Q: The target is the UPF0235 protein DAMO_2978: MILVRQEGAAASFRVRLQPKASREAIDGEVDGVLRLRVNAPPVEGQANDACLRLLAKTLDLPISRLGIVAGQQARVKTIRVTDASADLLRTALNNLLEHPHD

The starting nanobody, numbered sequentially, is: EVQLVESGGGLVQPGRSLTLSCAASGFIVRHNAMGWYRQAPGKQRELVAAILFGITTYADSVKGRFTISRDNAKNSIYLQMNSLRPEDTALYYCAAFRNSGGANYWGQGTQVTVSS

Predicted structure:
């Protein structure tokens, strides 16, 4: 189960980012952390930008509703989604892992 | 003010199809969780299908037969119901959930009756 926390009007969760992948994908879950694969190199925020673009596309949200609030220089990053229910986001993320094409 | 208006219910024979529509006003369908619930006489209201952050989910009883979809330009969601069975007979409700922790919103319901 992906761990999602409610922080006021925003919700946050953690991702583990694998850069330089041959294709971009949501790649499962380990210990409440969502695993992502992106094409971008692990350089100067390029991986961070790819991470945010992949999540925005996956969640069908404007990229402006997403931010990295911790772990900018680390493989494990904390993502904040503004104006989001943690309960609903948790449900969506866990359903995505169970049915990757939905 | 949030308003959800369902339409498309009716009486149909088993094996046939119906499409339900839900037009929303007072919030944006694309950015919010929405779904279809149903309530048969004497039973509790149950989730049928939902779109949560662009990700669809279905009750096991309707998988492969029902499809939820969204038209962001018309600010509407739809439920395509194929291969209808008598046990699908129920009052179908459109529901919306605020992403920022707001209240749940419900339409008035549209009746679907499947009988020969």
């Amino acid at each position: 189960m992906i761990l999602v926390r409610q922080e006021g009007a925003a919700a946050s969760f953690r991702v583990r980012l694998q850069p330089k992948a041959s294709r971009e994908a949501i790649d499962g879950e380990v210990d409440g952390v969502l695993r992502l694969r992106v094409n971008a190199p692990p350089v100067e925020g390029q991986a961070n930008d790819a991470c945010l673009r992949l999540l925005a596309k996956t969640l069908d949200l404007p990229i402006s509703r997403l931010g990295i609030v911790a772990g900018q220089q680390a493989r494990v990053k904390t993502i904040r989604v503004t104006d989001a229910s943690a309960d609903l986001l948790r449900t969506a993320l866990n359903n995505l892992l169970e049915h990757p094409h939905d | 003010e949030v308003q959800l208006v369902e339409s498309g219910g009716g009486l149909v024979q088993p094996g046939r199809s119906l499409t339900l529509s839900c037009a929303a006003s007072g919030f944006i369908v694309r950015h919010n969780a929405m779904g279809w619930y149903r309530q048969a006489p004497g039973k509790q209201r149950e989730l049928v299908a939902a779109i949560l952050f662009g990700i669809t989910t279905y009750a096991d009883s309707v998988k492969g037969r029902f499809t939820i979809s969204r038209d962001n330009a018309k600010n509407s969601i739809y439920l395509q119901m194929n291969s209808l069975r008598p046990e699908d007979t129920a009052l179908y409700y459109c529901a919306a959930f605020r992403n920022s922790g707001g209240a749940n919103y419900w339409g008035q319901g549209t009746q679907v009756t499947v009988s020969s």

A: Every structure and outcome here is a computational prediction, not a measurement.

Q: Is the binder mutation S100→W, in CDR3, beneficial, detrimental or neutral?

A: Detrimental, by prediction. Tryptophan replaces a small polar side chain with a bulky ring system, but neither version has a reliable placement on the target, so contacts cannot explain the drop. The starting design remains the parent.

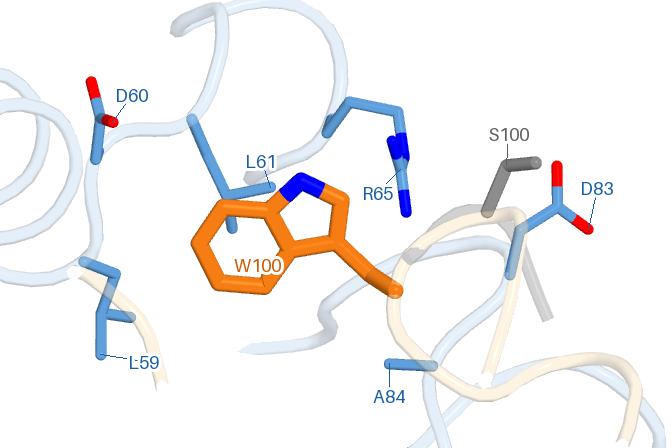
S100→W near target L59, D60, L61, R65, D83 and A84, with the parent laid onto the variant's pose, the old side chain gray, the new one orange and target residues blue. The close-ups each come from a single predicted structure, whose polar contacts are dashed; the text goes by what most predictions agree on, which may be fewer bonds.

Q: Will the target be bound less tightly after L52→R, in CDR2?

A: Yes, less tightly in the prediction. Arginine puts a long, charged side chain where a hydrophobic one was. Both poses are uncertain, which leaves the cause open.

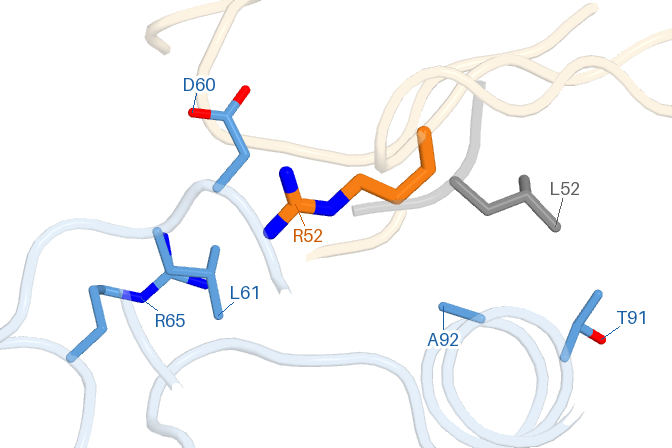
L52→R with target D60, L61, R65, T91 and A92.

Q: True or false: A33→I, in CDR1, weakens binding.

A: True, it is predicted to be weaker. Isoleucine adds bulk and branching, but without a dependable pose for either design, the loss cannot be tied to any contact.

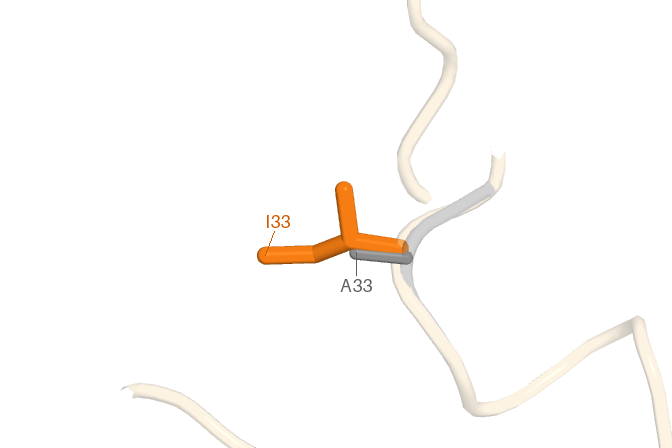
A33→I, with the parent laid onto the variant's pose and no target residue near enough to draw.

Q: Following G54→M, in CDR2, how does the binder compare with the parent?

A: It is expected to bind worse. Glycine allows tight turns and takes little room, and methionine may give up either advantage. That is only an inference, as both placements are uncertain.

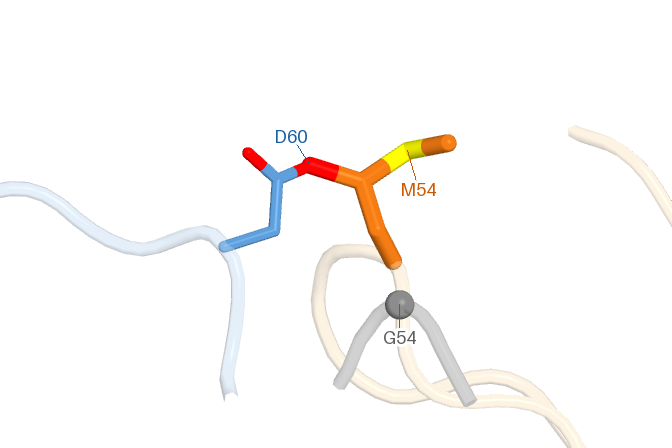
G54→M with target D60.

Q: Rank N99→S, in CDR3, against the parent: which binds more strongly?

A: Neither; they are predicted to be about equivalent. One small polar residue replaces another, and the pose stays unresolved. The parent keeps its asparagine.

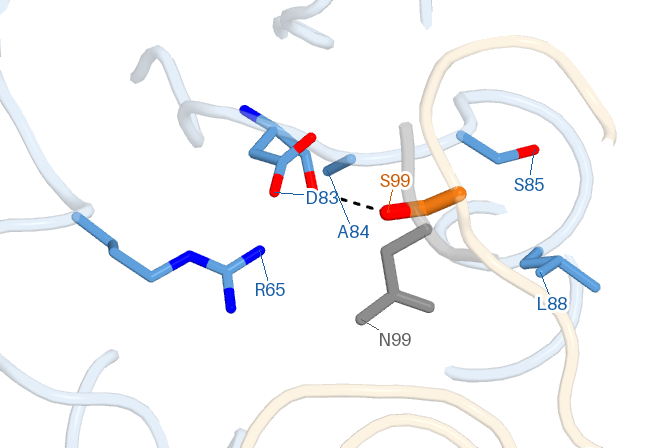
N99→S with target R65, D83, A84, S85 and L88.

Q: Does L52→I make this a weaker binder?

A: No, a far stronger one by prediction. The binder now has a well-defined pose, with its I52 resting against L88, T91 and A92 on a target helix. Leucine and isoleucine are equally large and both hydrophobic, but isoleucine branches closer to the backbone. Together with the arginine result, this suggests a site that favors a particular nonpolar shape. This variant becomes the parent.

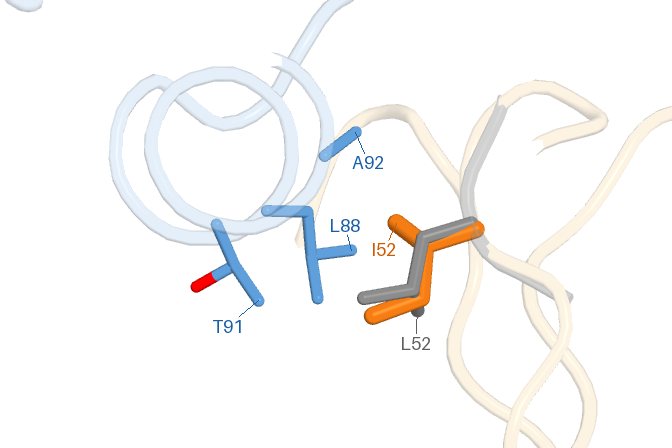
L52→I with target L88, T91 and A92.

Q: Which label fits G101→D, in CDR3: beneficial, detrimental or neutral?

A: Strongly detrimental, as computed. The parent's glycine only grazes target S85, yet with aspartate the binder can no longer be placed reliably. The loop may need glycine's small size or backbone freedom, and the negative charge could add a further cost.

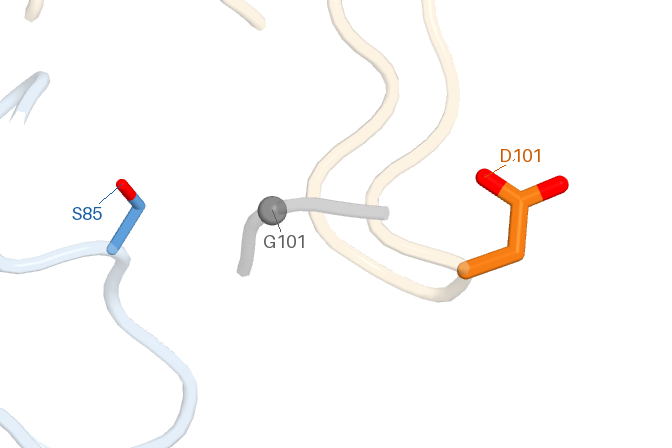
G101→D beside target S85, with the variant laid onto the parent's pose.

Q: Will the target be held less tightly after F53→G, in CDR2?

A: Yes, far less tightly in the model. The binder's phenylalanine nestles among target L59, L61, L88, L89 and A92, a broad hydrophobic patch. Glycine removes the whole ring, and the pose becomes uncertain. Covering those leucines probably anchors the interface.

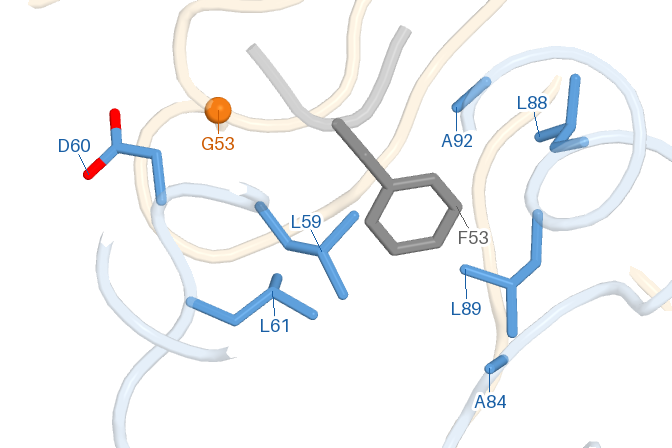
F53→G with target L59, D60, L61, A84, L88, L89 and A92.

Q: True or false: N99→F makes the nanobody a weaker binder.

A: True, predicted binding weakens. Binder N99 makes a backbone-to-backbone hydrogen bond with target S85. Phenylalanine loses that bond and lies against target D83, while binder S100 loses its own contact with D83. The ring seems to disturb the loop, trading two interactions for a poor match with an acidic residue.

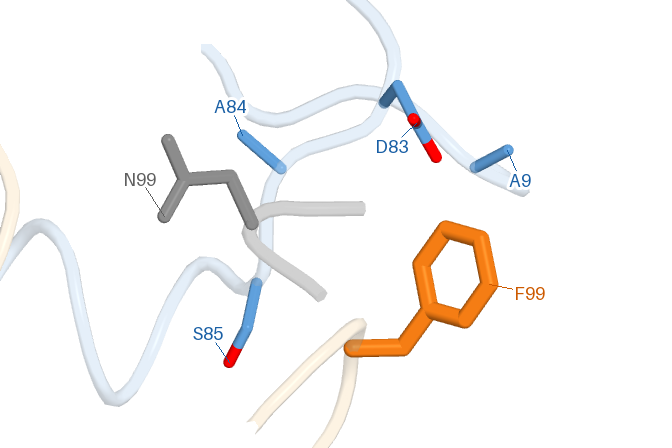
N99→F near target A9, D83, A84 and S85, with the parent laid onto the variant's pose.

Q: After F53→I, how does binding compare with the parent's?

A: It is predicted to be far worse. The ring's contacts with the four target leucines and A92 give way to an unresolved pose. Since isoleucine is also nonpolar, hydrophobicity alone appears insufficient. Both mutations here point to a need for phenylalanine's reach and flat surface.

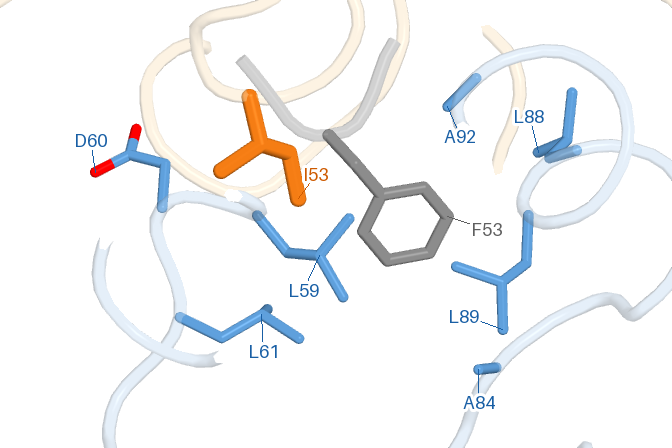
F53→I near target L59, D60, L61, A84, L88, L89 and A92, with the variant laid onto the parent's pose.

Q: Which binds more strongly, the parent or a variant with T57→I, in CDR2?

A: The variant appears stronger in the prediction. Threonine both touches and hydrogen-bonds to target N95, and isoleucine keeps the packing without the bond. Meanwhile K63, in the binder's framework, gains a hydrogen bond to target H99. The threonine bond thus looks dispensable, perhaps because water can replace it, and the gain may come from packing, the new bond or both. I57 joins I52 in the parent.

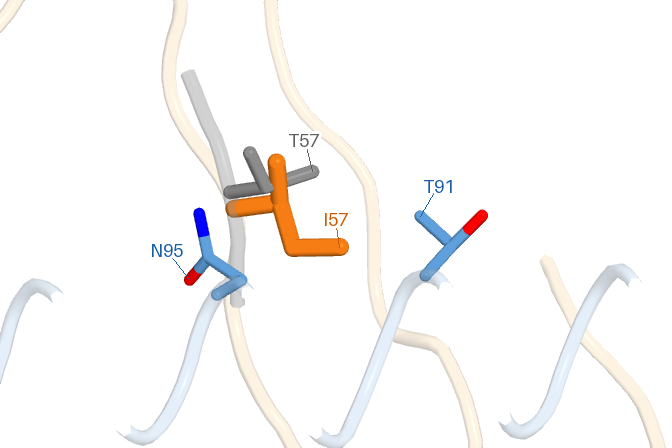
T57→I with target T91 and N95.

Q: Does A103→S, in CDR3, weaken the binder?

A: No, computed binding is essentially unchanged. Neither residue makes a consistent contact with the target, so the added hydroxyl probably has little to act on. The parent keeps alanine.

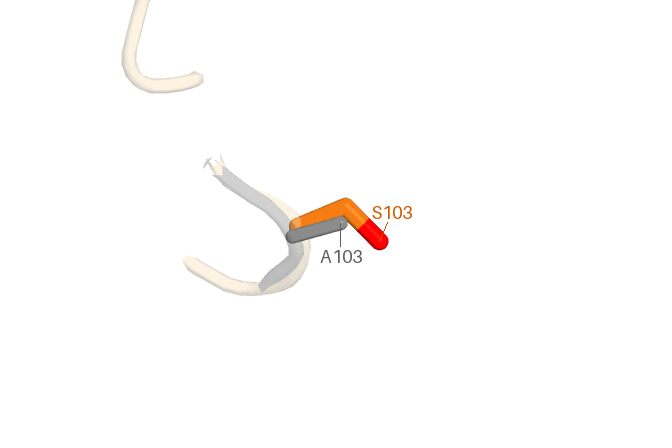
A103→S, with no target residue near enough to draw.

Q: Would you call I55→F, in CDR2, beneficial, detrimental or neutral?

A: Detrimental, with a large predicted loss. Isoleucine fits against A92 and L96 on the target helix, whereas the phenylalanine variant has no trustworthy pose. The rigid ring may simply be too big for this space.

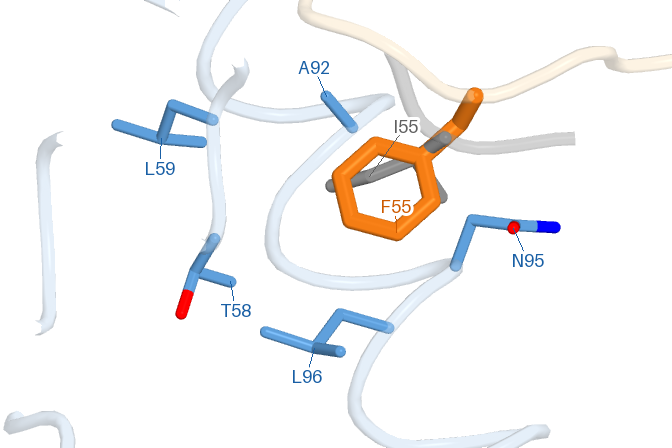
I55→F with target T58, L59, A92, N95 and L96.

Q: Will the target be bound less tightly after N99→R?

A: Yes, the prediction is looser binding. Arginine keeps the backbone bond to target S85 and adds packing and a salt bridge with target D83. However, it also brings its positive charge close to target R65. That repulsion, or the cost of accommodating a long side chain, may outweigh the salt bridge.

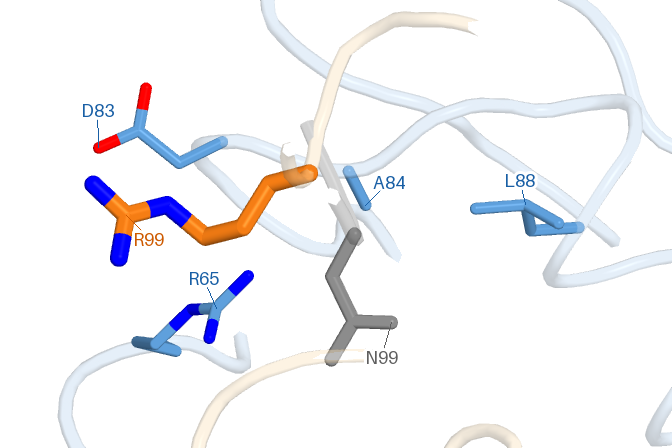
N99→R with target R65, D83, A84 and L88.

Q: True or false: G101→L weakens binding.

A: True, according to the model. Glycine's light touch on target S85 disappears, and leucine finds no lasting contact in its place. With both a charged and a nonpolar replacement faring worse, glycine's compactness or flexibility is the likeliest requirement.

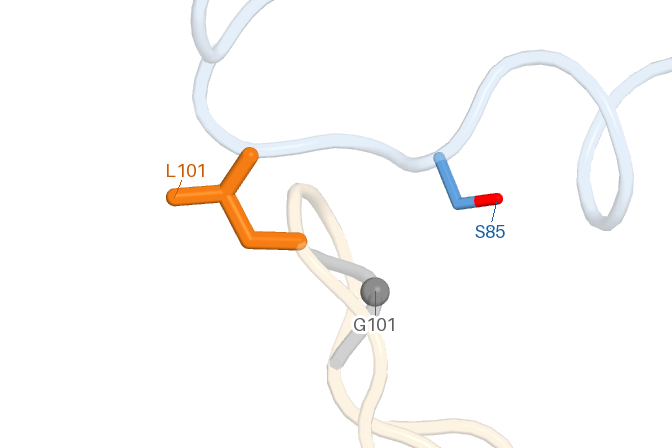
G101→L with target S85.

Q: Following I55→V, how does the binder compare with the parent?

A: It is expected to bind comparably. Valine is one carbon smaller but similarly branched, and it keeps the contacts with target A92 and L96 while also meeting N95. Unlike phenylalanine, either compact side chain seems to fit. The extra contact brings no clear gain, so the parent keeps I55.

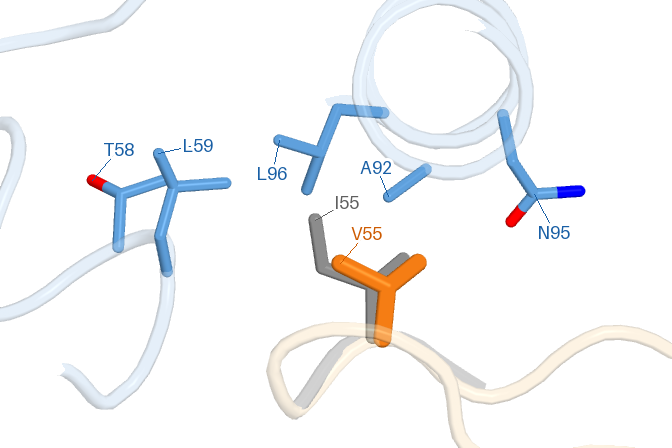
I55→V with target T58, L59, A92, N95 and L96.

Q: Rank G54→K against the parent: which is the stronger binder?

A: The parent, by a wide predicted margin. Its glycine just brushes target L59 and D60. Lysine might seem a natural partner for that aspartate, but the variant has no settled pose. As in the methionine round, a long side chain may crowd or strain the turn next to the binder's F53.

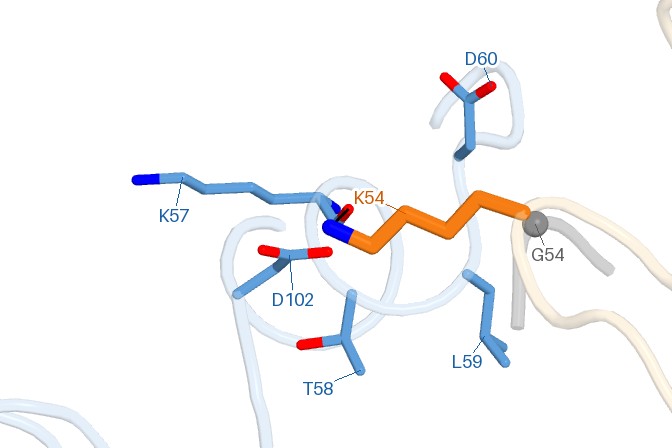
G54→K with target K57, T58, L59, D60 and D102.

Q: Does N99→P make this a weaker binder?

A: Yes, weaker as modelled. The backbone bond to target S85 survives, presumably through the carbonyl, since proline has no amide hydrogen. But binder S100 no longer rests against target D83, so proline's rigid ring may reshape the loop. As with arginine, keeping that hydrogen bond is not enough.

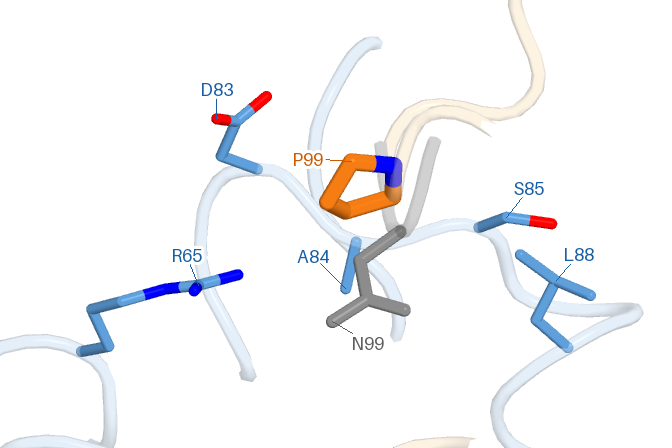
N99→P with target R65, D83, A84, S85 and L88.

Q: Choose a label for F97→I, in CDR3: beneficial, detrimental or neutral.

A: Beneficial, by prediction. Phenylalanine makes only glancing contact with target L88, while isoleucine packs against it. The smaller, branched side chain probably fits better beside this leucine, which binder I52 and F53 also contact. The mutation is carried forward.

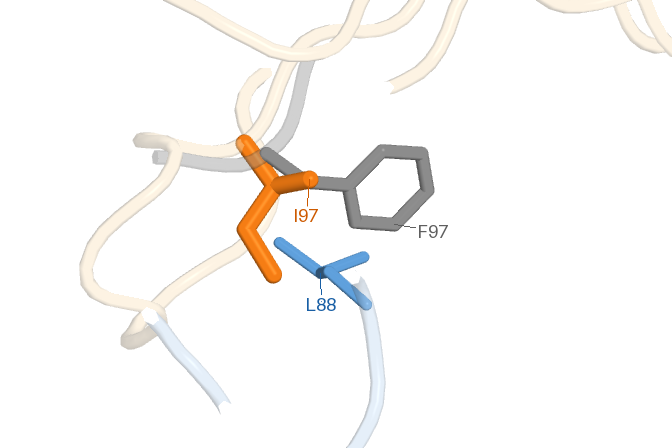
F97→I with target L88.

Q: Which design ranks highest overall?

A: The one combining L52→I, T57→I and F97→I, which has a confidently modelled interface and is predicted to bind far better than the start: EVQLVESGGGLVQPGRSLTLSCAASGFIVRHNAMGWYRQAPGKQRELVAAIIFGITIYADSVKGRFTISRDNAKNSIYLQMNSLRPEDTALYYCAAIRNSGGANYWGQGTQVTVSS

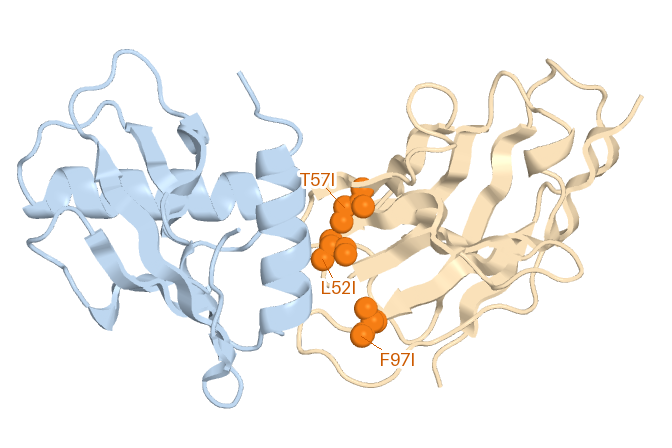
The whole final complex, with the target pale blue, the binder pale orange and the side chains that differ from the start as orange spheres.

Q: What does this target want from a binder?

A: The predictions favor closely fitted hydrophobic side chains, mostly in CDR2. Binder F53 covers target L59, L61, A84, L88, L89 and A92. Around it, the binder does best with branched residues: I52 against target L88 and A92, I97 against L88, isoleucine or valine at 55 against A92 and L96, and I57 against N95.

Polar residues complete the modelled interface. Binder N99 bonds through its backbone to target S85, and binder S100 rests on target D83. From the binder's framework, R70 forms a salt bridge with target D60, and K63 hydrogen-bonds to target H99.

The predictions also favor keeping glycine at binder positions 54 and 101 and small polar residues at 99 and 100. They argue against removing the ring at 53, adding one at 55, or placing bulky residues or proline at 99. Isoleucine at 33, arginine at 52 and tryptophan at 100 are disfavored too, though those comparisons come from designs with uncertain poses.